# Designing a nanobody against a bacterial stabilization protein

The target is a bacterial stabilization protein, or possibly one domain of it. Its binding site combines strand residues with neighbouring helices.

Target sequence: MKLRYTLPALADLDSILTYVAEASPRGAARVQQRIQHVIDLLLTHPEIGLRTDDPDIRRLTTTPYPFLVFYEIGNEEIIIHAIRHGARDPGGMPGSHGSI

Starting nanobody: QVQLVESGGGLAKPGGSLRLSCVATGTDLKYYDAGWYRQAPGKDRELVAEINILGNTKYADSVKGRFTISRDDAKNAVYLQMSDLKSEDTAVYYCNIDPVVIDESRPGESDYWGQGTRVTVSS

Predicted starting complex, target first:
Amino acid sequence: MKLRYTLPALADLDSILTYVAEASPRGAARVQQRIQHVIDLLLTHPEIGLRTDDPDIRRLTTTPYPFLVFYEIGNEEIIIHAIRHGARDPGGMPGSHGSI
Amino acid sequence: QVQLVESGGGLAKPGGSLRLSCVATGTDLKYYDAGWYRQAPGKDRELVAEINILGNTKYADSVKGRFTISRDDAKNAVYLQMSDLKSEDTAVYYCNIDPVVIDESRPGESDYWGQGTRVTVSS
């Protein structure tokens, strides 16, 4: 099982770690370690995330942190599509948006 | 075009230290996982150390506690700090980078290898 990122997902990751590091460098290291652990779980248990409105996309929380990892299970690969702050509800406004 | 240039190899005594460097040109290293491999005479190429885009590292059992891989994406470089060198560490060391990004402008992109830098550890 191989890990892949979309370009928007890498931008999300960089933005999150930069944001946290400005407030707390040690906090950024902890968030980064937690994201790595979540990724390791996805590589061994790809079905662990909750399904979204998009049948190809699942999401997994980085508990205790409020970040959501949106991913797709491909042929022998996991594709990270987005990493978002959970304070923004992915379903947001009334009615499904269907996009990530 | 992507190129990897290794440096820092040479002759060392047992217990000595060397620092290998690998500089990437033609691409941005932050989009790649990186690693160091080695091949001793008459043996297969083997993984020594790897470091992913998050900075997480893995090491071969034979080098744990003695070697440290690091990366500096601003300098587009990967490093291998080798300490407490042993004769068994004698090999040609190769830098490798492996794309982790789905990029339609580079479909089917495979990993890249350097030409190698020789490390000899002898008394």

All structures and binding outcomes here are computed, not measured. Numbering runs sequentially along each chain and follows no antibody scheme. Each trial makes swaps in the current lead, the best binder so far, and only swaps that produce a new lead are kept.

## Trial 1: V100D/V101R

In the binder's CDR3 loop, Val100 pairs backbones with target Tyr5 and packs against it, while Val101 touches target Leu7 and Leu10. Introducing V100D/V101R sharply lowers predicted affinity. No reliable pose emerges, probably because charged side chains suit this hydrophobic patch poorly.

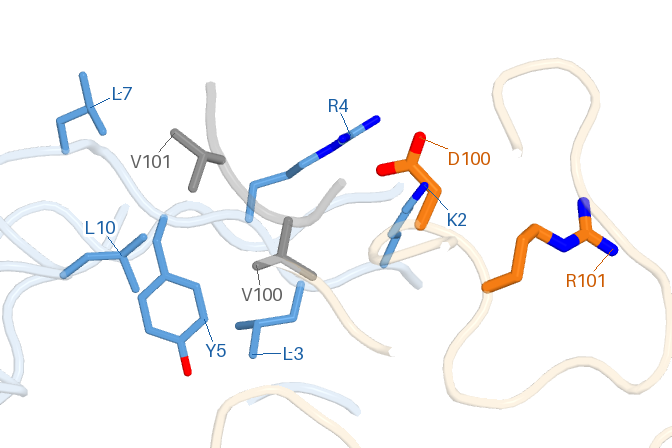
V100D/V101R overlaid on the earlier pose, with old side chains gray, new ones orange, and target residues, including Tyr5, Leu7 and Leu10, blue. The close-ups each come from a single predicted structure, whose polar contacts are dashed; the text counts only contacts that most of the models share.

## Trial 2: S110D

Binder Ser110, in CDR3, has no lasting target contact. The S110D form is predicted to perform on a par with the current lead. Aspartate finds no partner either, which likely explains the tie.

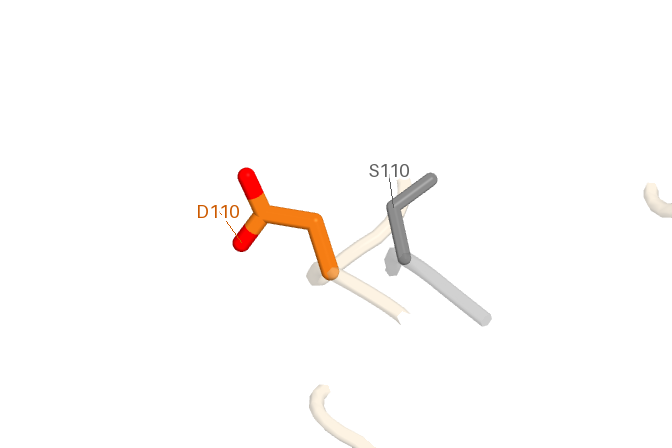
S110D, with no target residue near enough to draw.

## Trial 3: L54M/I102A

In the binder's CDR2, Leu54 touches target Leu13, Gln32 and Gln36. In CDR3, Ile102 touches target Arg4 and Ile79 and pairs backbones with Tyr5. Predicted binding after L54M/I102A improves, making this the current lead.

Met54 additionally reaches target Leu17 and Ile35, while Ala102 keeps the backbone pairing and the Ile79 contact. Flexible methionine may fit better between the helices, though neither swap is tested alone.

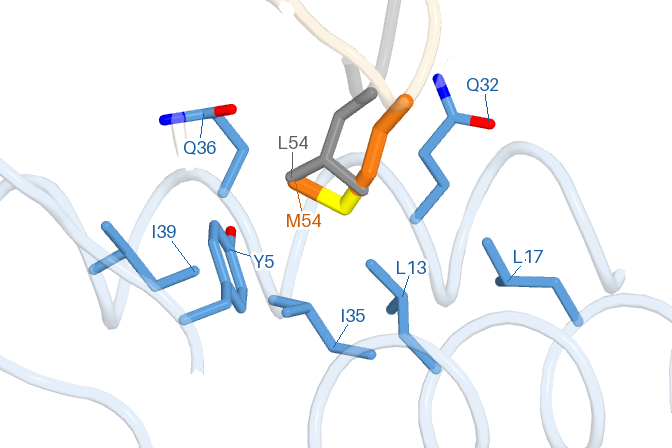
L54M among target residues including Leu13, Leu17, Gln32, Ile35 and Gln36.

## Trial 4: Y31D/P99V

Binder Tyr31, in CDR1, rests on target Leu7 and Leu10, and binder Pro99 grazes target Lys2 and Arg4. Introducing Y31D/P99V greatly lowers predicted affinity, leaving no dependable pose. Replacing an aromatic ring with a charge beside leucines is a plausible cause, although valine may contribute.

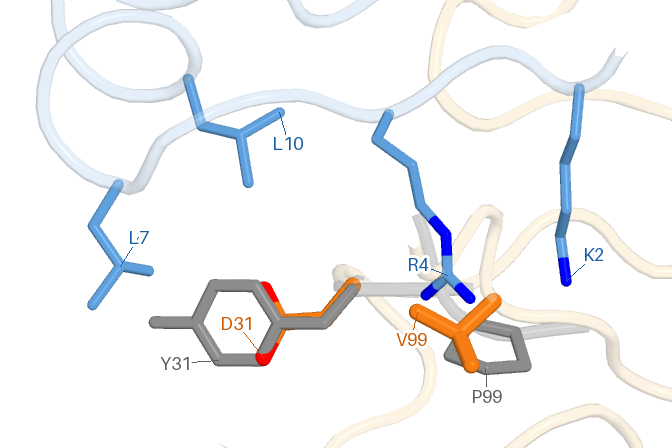
Y31D/P99V overlaid on the earlier pose, with target Lys2, Arg4, Leu7 and Leu10.

## Trial 5: I53R/N56Q

Binder Ile53 touches target Tyr5 and Leu13, and binder Asn56 hydrogen-bonds to target Gln32 and Gln36. The I53R/N56Q form is predicted to perform worse than the current lead.

Arg53 meets target Leu10 and forms a salt bridge with Asp14, while Gln56 touches Gln36 without either hydrogen bond. The bridge apparently cannot repay the lost contacts.

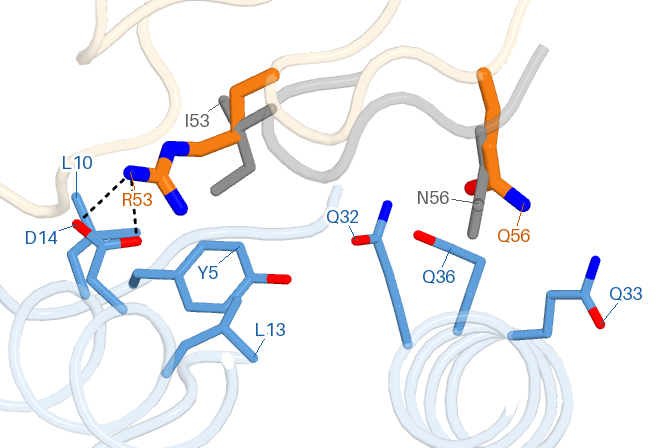
I53R/N56Q with target Tyr5, Leu10, Leu13, Asp14, Gln32 and Gln36.

## Trial 6: N52H/V100W

Binder Asn52 hydrogen-bonds to target Gln36, and binder Val100 lies against target Tyr5 and Leu10. Predicted binding after N52H/V100W falls steeply, and the binder cannot be placed with confidence. Tryptophan may crowd the backbone pairing, or histidine may break the hydrogen bond.

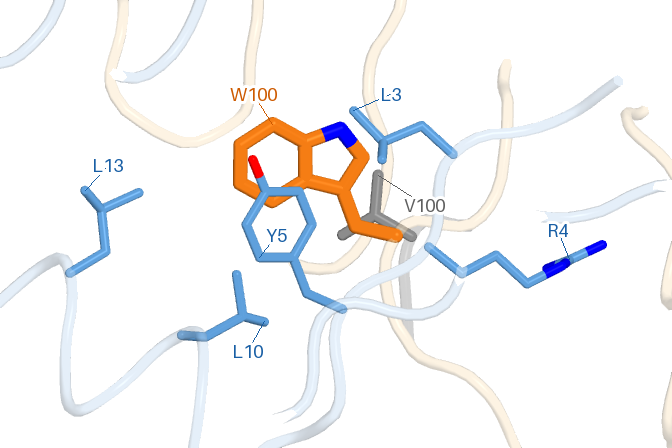
V100W near target Arg4, Tyr5, Leu10 and Leu13.

## Trial 7: I53R

Binder Ile53, which touches target Tyr5 and Leu13, now changes alone. Introducing I53R strongly lowers predicted affinity, with no reliable pose. A long, charged side chain seems unsuited to this nonpolar spot, and the salt bridge of trial 5 deserves caution. The contacts do not explain why that double swap suffers less.

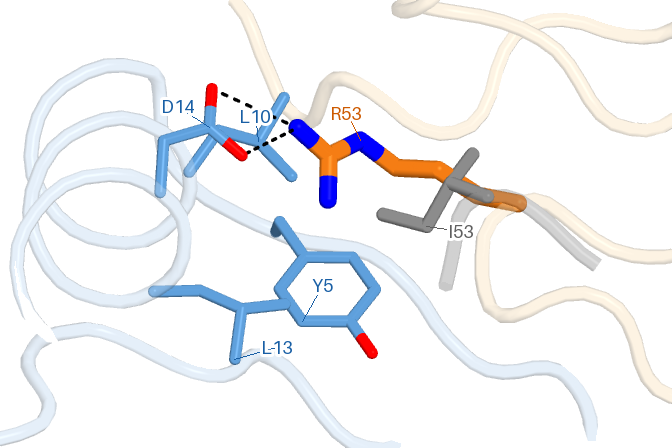
I53R with target Tyr5, Leu10, Leu13 and Asp14.

## Trial 8: I53V/N56Y

Binder Ile53 sits on target Tyr5 and Leu13, while binder Asn56 hydrogen-bonds to target Gln32 and Gln36. The I53V/N56Y form is predicted to perform far better and becomes the current lead.

Val53 keeps the Tyr5 contact, and Tyr56 packs across both glutamines. A broad ring may serve this helix face better than exposed hydrogen bonds, which compete with water. Valine's share of the gain is unknown.

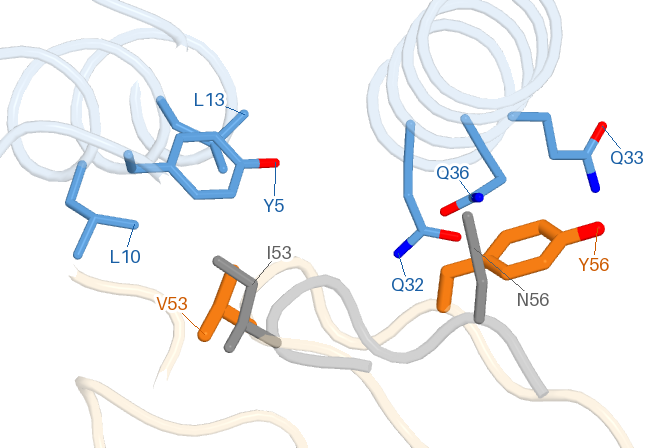
I53V/N56Y with target Tyr5, Leu13, Gln32, Gln33 and Gln36.

## Trial 9: P99R/A102I

Binder Pro99 makes a backbone hydrogen bond to target Arg4, and binder Ala102 meets target Tyr5 and Ile79. Predicted binding after P99R/A102I is essentially unchanged. Ile102 adds packing on Arg4 and Tyr5, and both positions keep their backbone bonds, which may matter more than the added bulk.

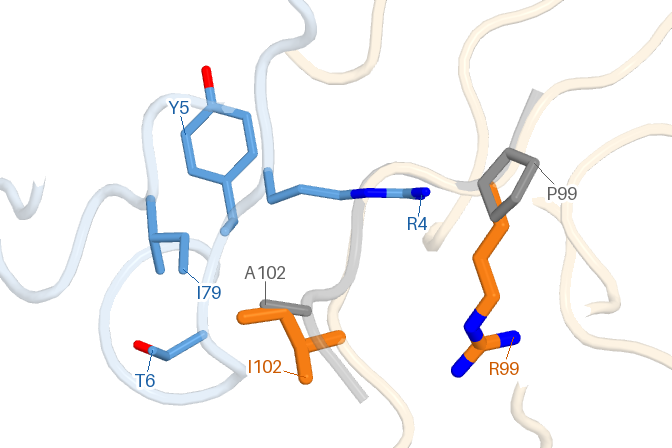
P99R/A102I with target Arg4, Tyr5, Thr6 and Ile79.

## Trial 10: V100Y

Binder Val100 pairs backbones with target Tyr5 and touches both it and Leu10. Introducing V100Y sharply lowers predicted affinity, and no convincing pose remains. Since variants carrying aspartate or tryptophan here also fare badly, the position appears to need a compact, nonpolar side chain.

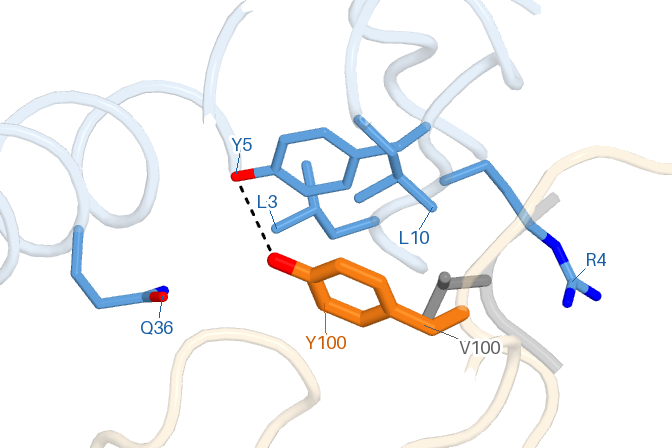
V100Y near target Leu3, Arg4, Tyr5, Leu10 and Gln36.

## Trial 11: P99Y

Binder Pro99 holds target Arg4 through a backbone hydrogen bond. The P99Y form is predicted to perform better and becomes the current lead. Tyr99 keeps that bond, while binder Val100 loses its contact with target Leu10. These contacts do not explain the gain, though removing proline's constraint may let the loop settle.

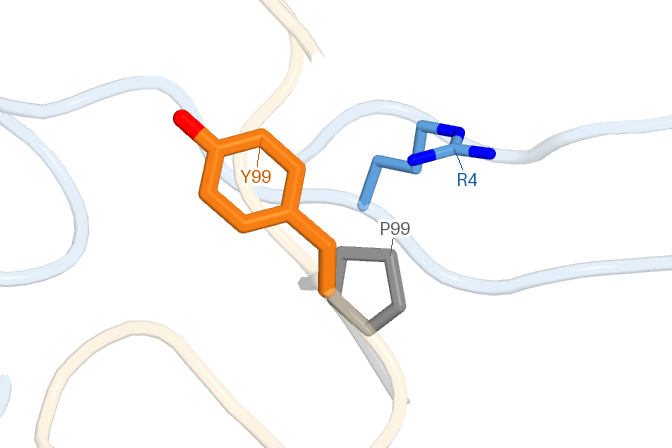
P99Y beside target Arg4.

## Trial 12: Y56L/D98F

Binder Tyr56 covers target Gln32, Gln33 and Gln36, and binder Asp98 forms a salt bridge with target Lys2. Predicted binding after Y56L/D98F is greatly reduced. Leu56 reaches only Gln36, and Phe98 trades the bridge for packing on target Arg4. Both losses may contribute.

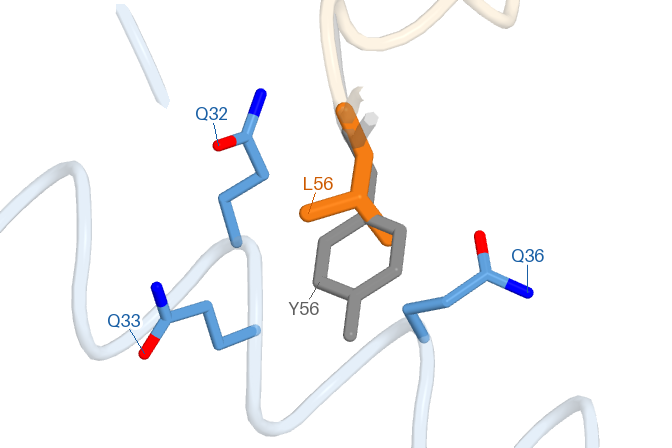
Y56L with target Gln32, Gln33 and Gln36.

## Trial 13: G55Q/A102F

Binder Gly55 brushes target Gln32, and binder Ala102 contacts target Arg4, Tyr5 and Ile79. Introducing G55Q/A102F lowers predicted affinity. Gln55 gains nothing, Phe102 loses Arg4, and binder Tyr56 loses target Gln33. Either larger residue might nudge its loop out of place.

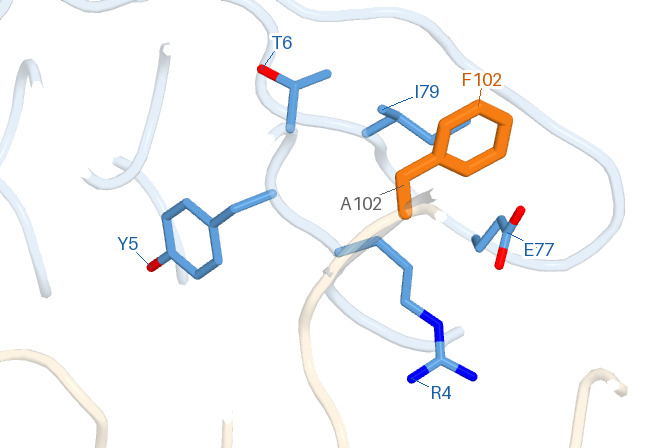
A102F with target Arg4, Tyr5, Thr6, Glu77 and Ile79.

## Trial 14: G55D/V101Y

Binder Gly55 lies just within reach of target Gln32, and binder Val101 rests on target Leu7. The G55D/V101Y form is predicted to perform far worse than the current lead, with no settled pose. CDR2 may need glycine's flexibility, or tyrosine may be too large beside Leu7.

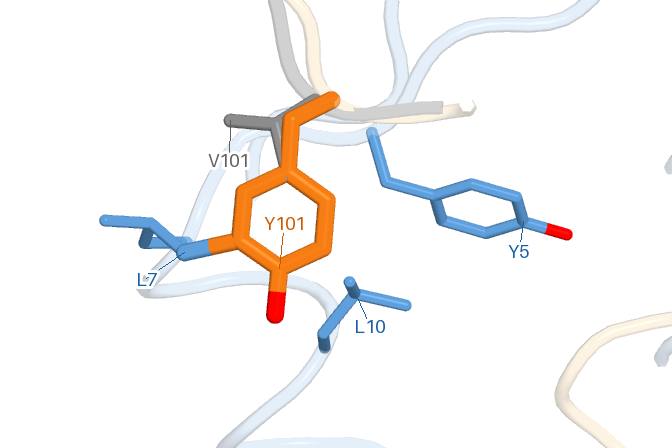
V101Y with target Tyr5, Leu7 and Leu10.

## Trial 15: E109P

Binder Glu109, in CDR3, makes no persistent target contact. Predicted binding after E109P stays about the same. Proline also stays off the target, and this stretch seems to tolerate its stiffness.

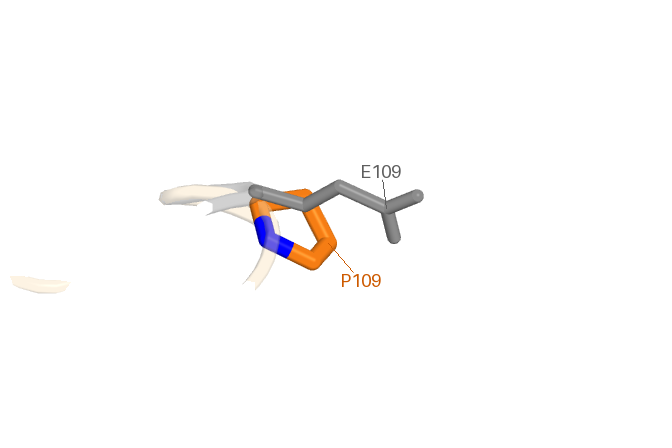
E109P, with no target residue near enough to draw.

## Trial 16: Y56H

Binder Tyr56 spans target Gln32, Gln33 and Gln36. Introducing Y56H lowers predicted affinity. Histidine touches only Gln36, so this single swap suggests that the reach of tyrosine's larger ring matters.

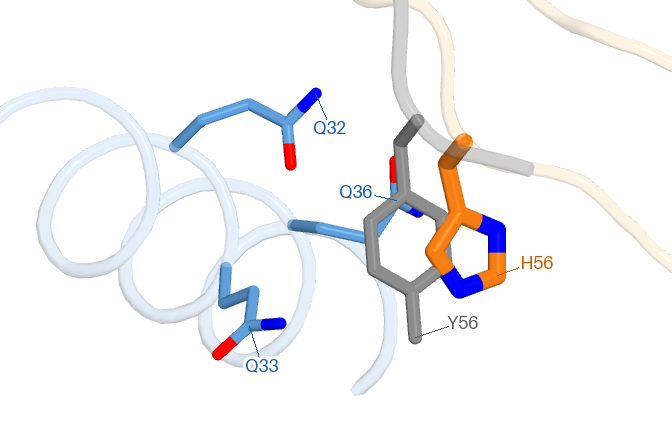
Y56H with target Gln32, Gln33 and Gln36.

## Trial 17: Y56T/S110G

Binder Tyr56 covers the same glutamines, while binder Ser110 has no regular partner. The Y56T/S110G form is predicted to perform worse than the current lead. Thr56 hydrogen-bonds to target Gln32 and Gln36, and Gly110 stays free. As with the original asparagine, hydrogen bonds seem a poor substitute for broad packing.

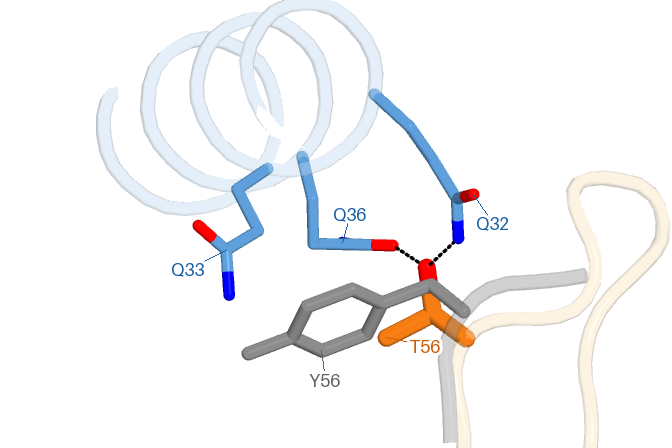
Y56T with target Gln32, Gln33 and Gln36.

## Trial 18: R106P/S110P

Binder Arg106 lies against target Arg4 despite their like charges, and binder Ser110 makes no stable contact. Predicted binding after R106P/S110P is about level. Neither proline engages the target, so lost packing and relieved repulsion may cancel.

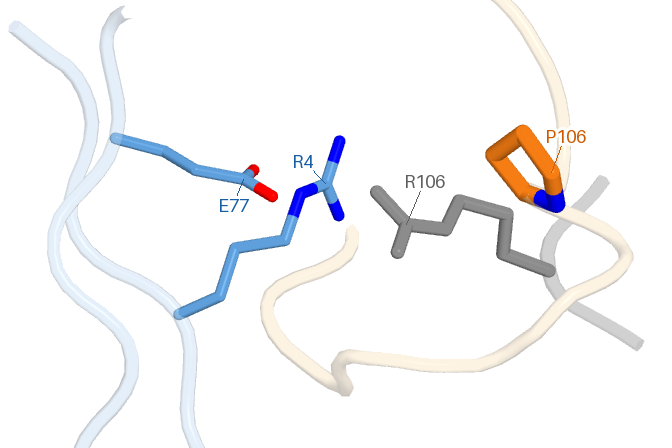
R106P with target Arg4 and Glu77.

## Trial 19: N52R/Y56D

Binder Asn52 hydrogen-bonds to target Gln36, and binder Tyr56 covers target Gln32, Gln33 and Gln36. Introducing N52R/Y56D lowers predicted affinity. Both new residues touch Gln36, and Arg52 forms a salt bridge with target Asp40. This apparently fails to replace the ring and the hydrogen bond.

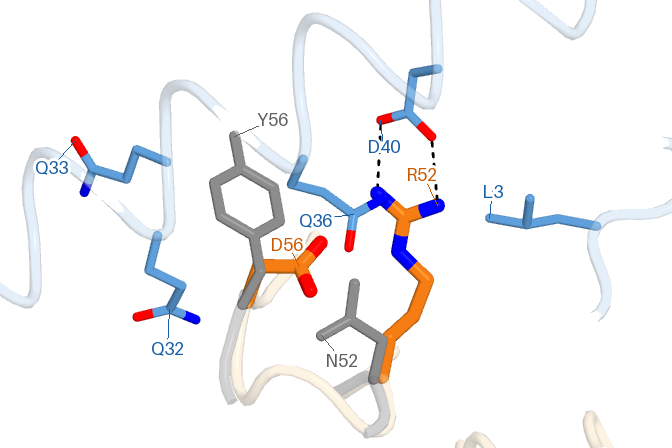
N52R/Y56D with target Gln32, Gln33, Gln36 and Asp40.

## The final design

The best design comes from trial 11 and carries I53V/L54M/N56Y/P99Y/I102A. It is predicted to bind far better than the starting nanobody, with a confidently modelled interface.

Final sequence: QVQLVESGGGLAKPGGSLRLSCVATGTDLKYYDAGWYRQAPGKDRELVAEINVMGYTKYADSVKGRFTISRDDAKNAVYLQMSDLKSEDTAVYYCNIDYVVADESRPGESDYWGQGTRVTVSS

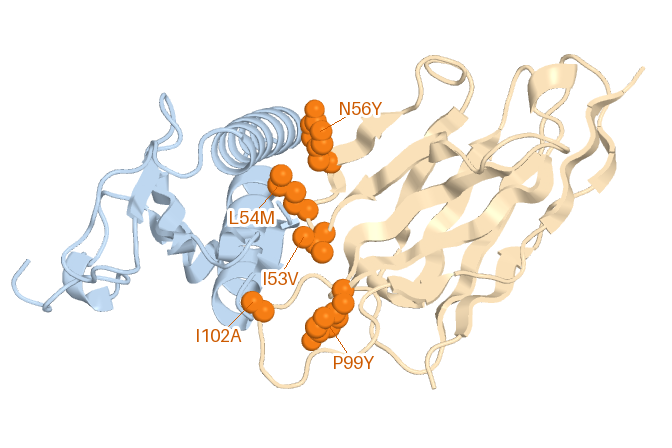
The final complex, with the target pale blue, the binder pale orange and changed side chains as orange spheres.

## What this target wants

Along the target's strand, the predictions favor CDR3 backbone hydrogen bonds from binder positions 99, 100 and 102 to target Arg4 and Tyr5. The preferred design has tyrosine at 99, compact valines at 100 and 101, and alanine at 102, where isoleucine also seems tolerated. Binder Asp98 pairs with target Lys2, and binder Tyr31 covers target Leu7, though neither is tested alone.

On the helices, the predictions favor a CDR2 with a small hydrophobic residue at 53, methionine at 54 reaching toward target Leu17 and Ile35, and tyrosine at 56 across the glutamines. Binder Asn52 and Gly55 are safest kept, while positions 106, 109 and 110 appear permissive.

The predictions argue against charges on the hydrophobic patch, large rings at position 100, smaller residues at 56, and giving up good packing for a new salt bridge.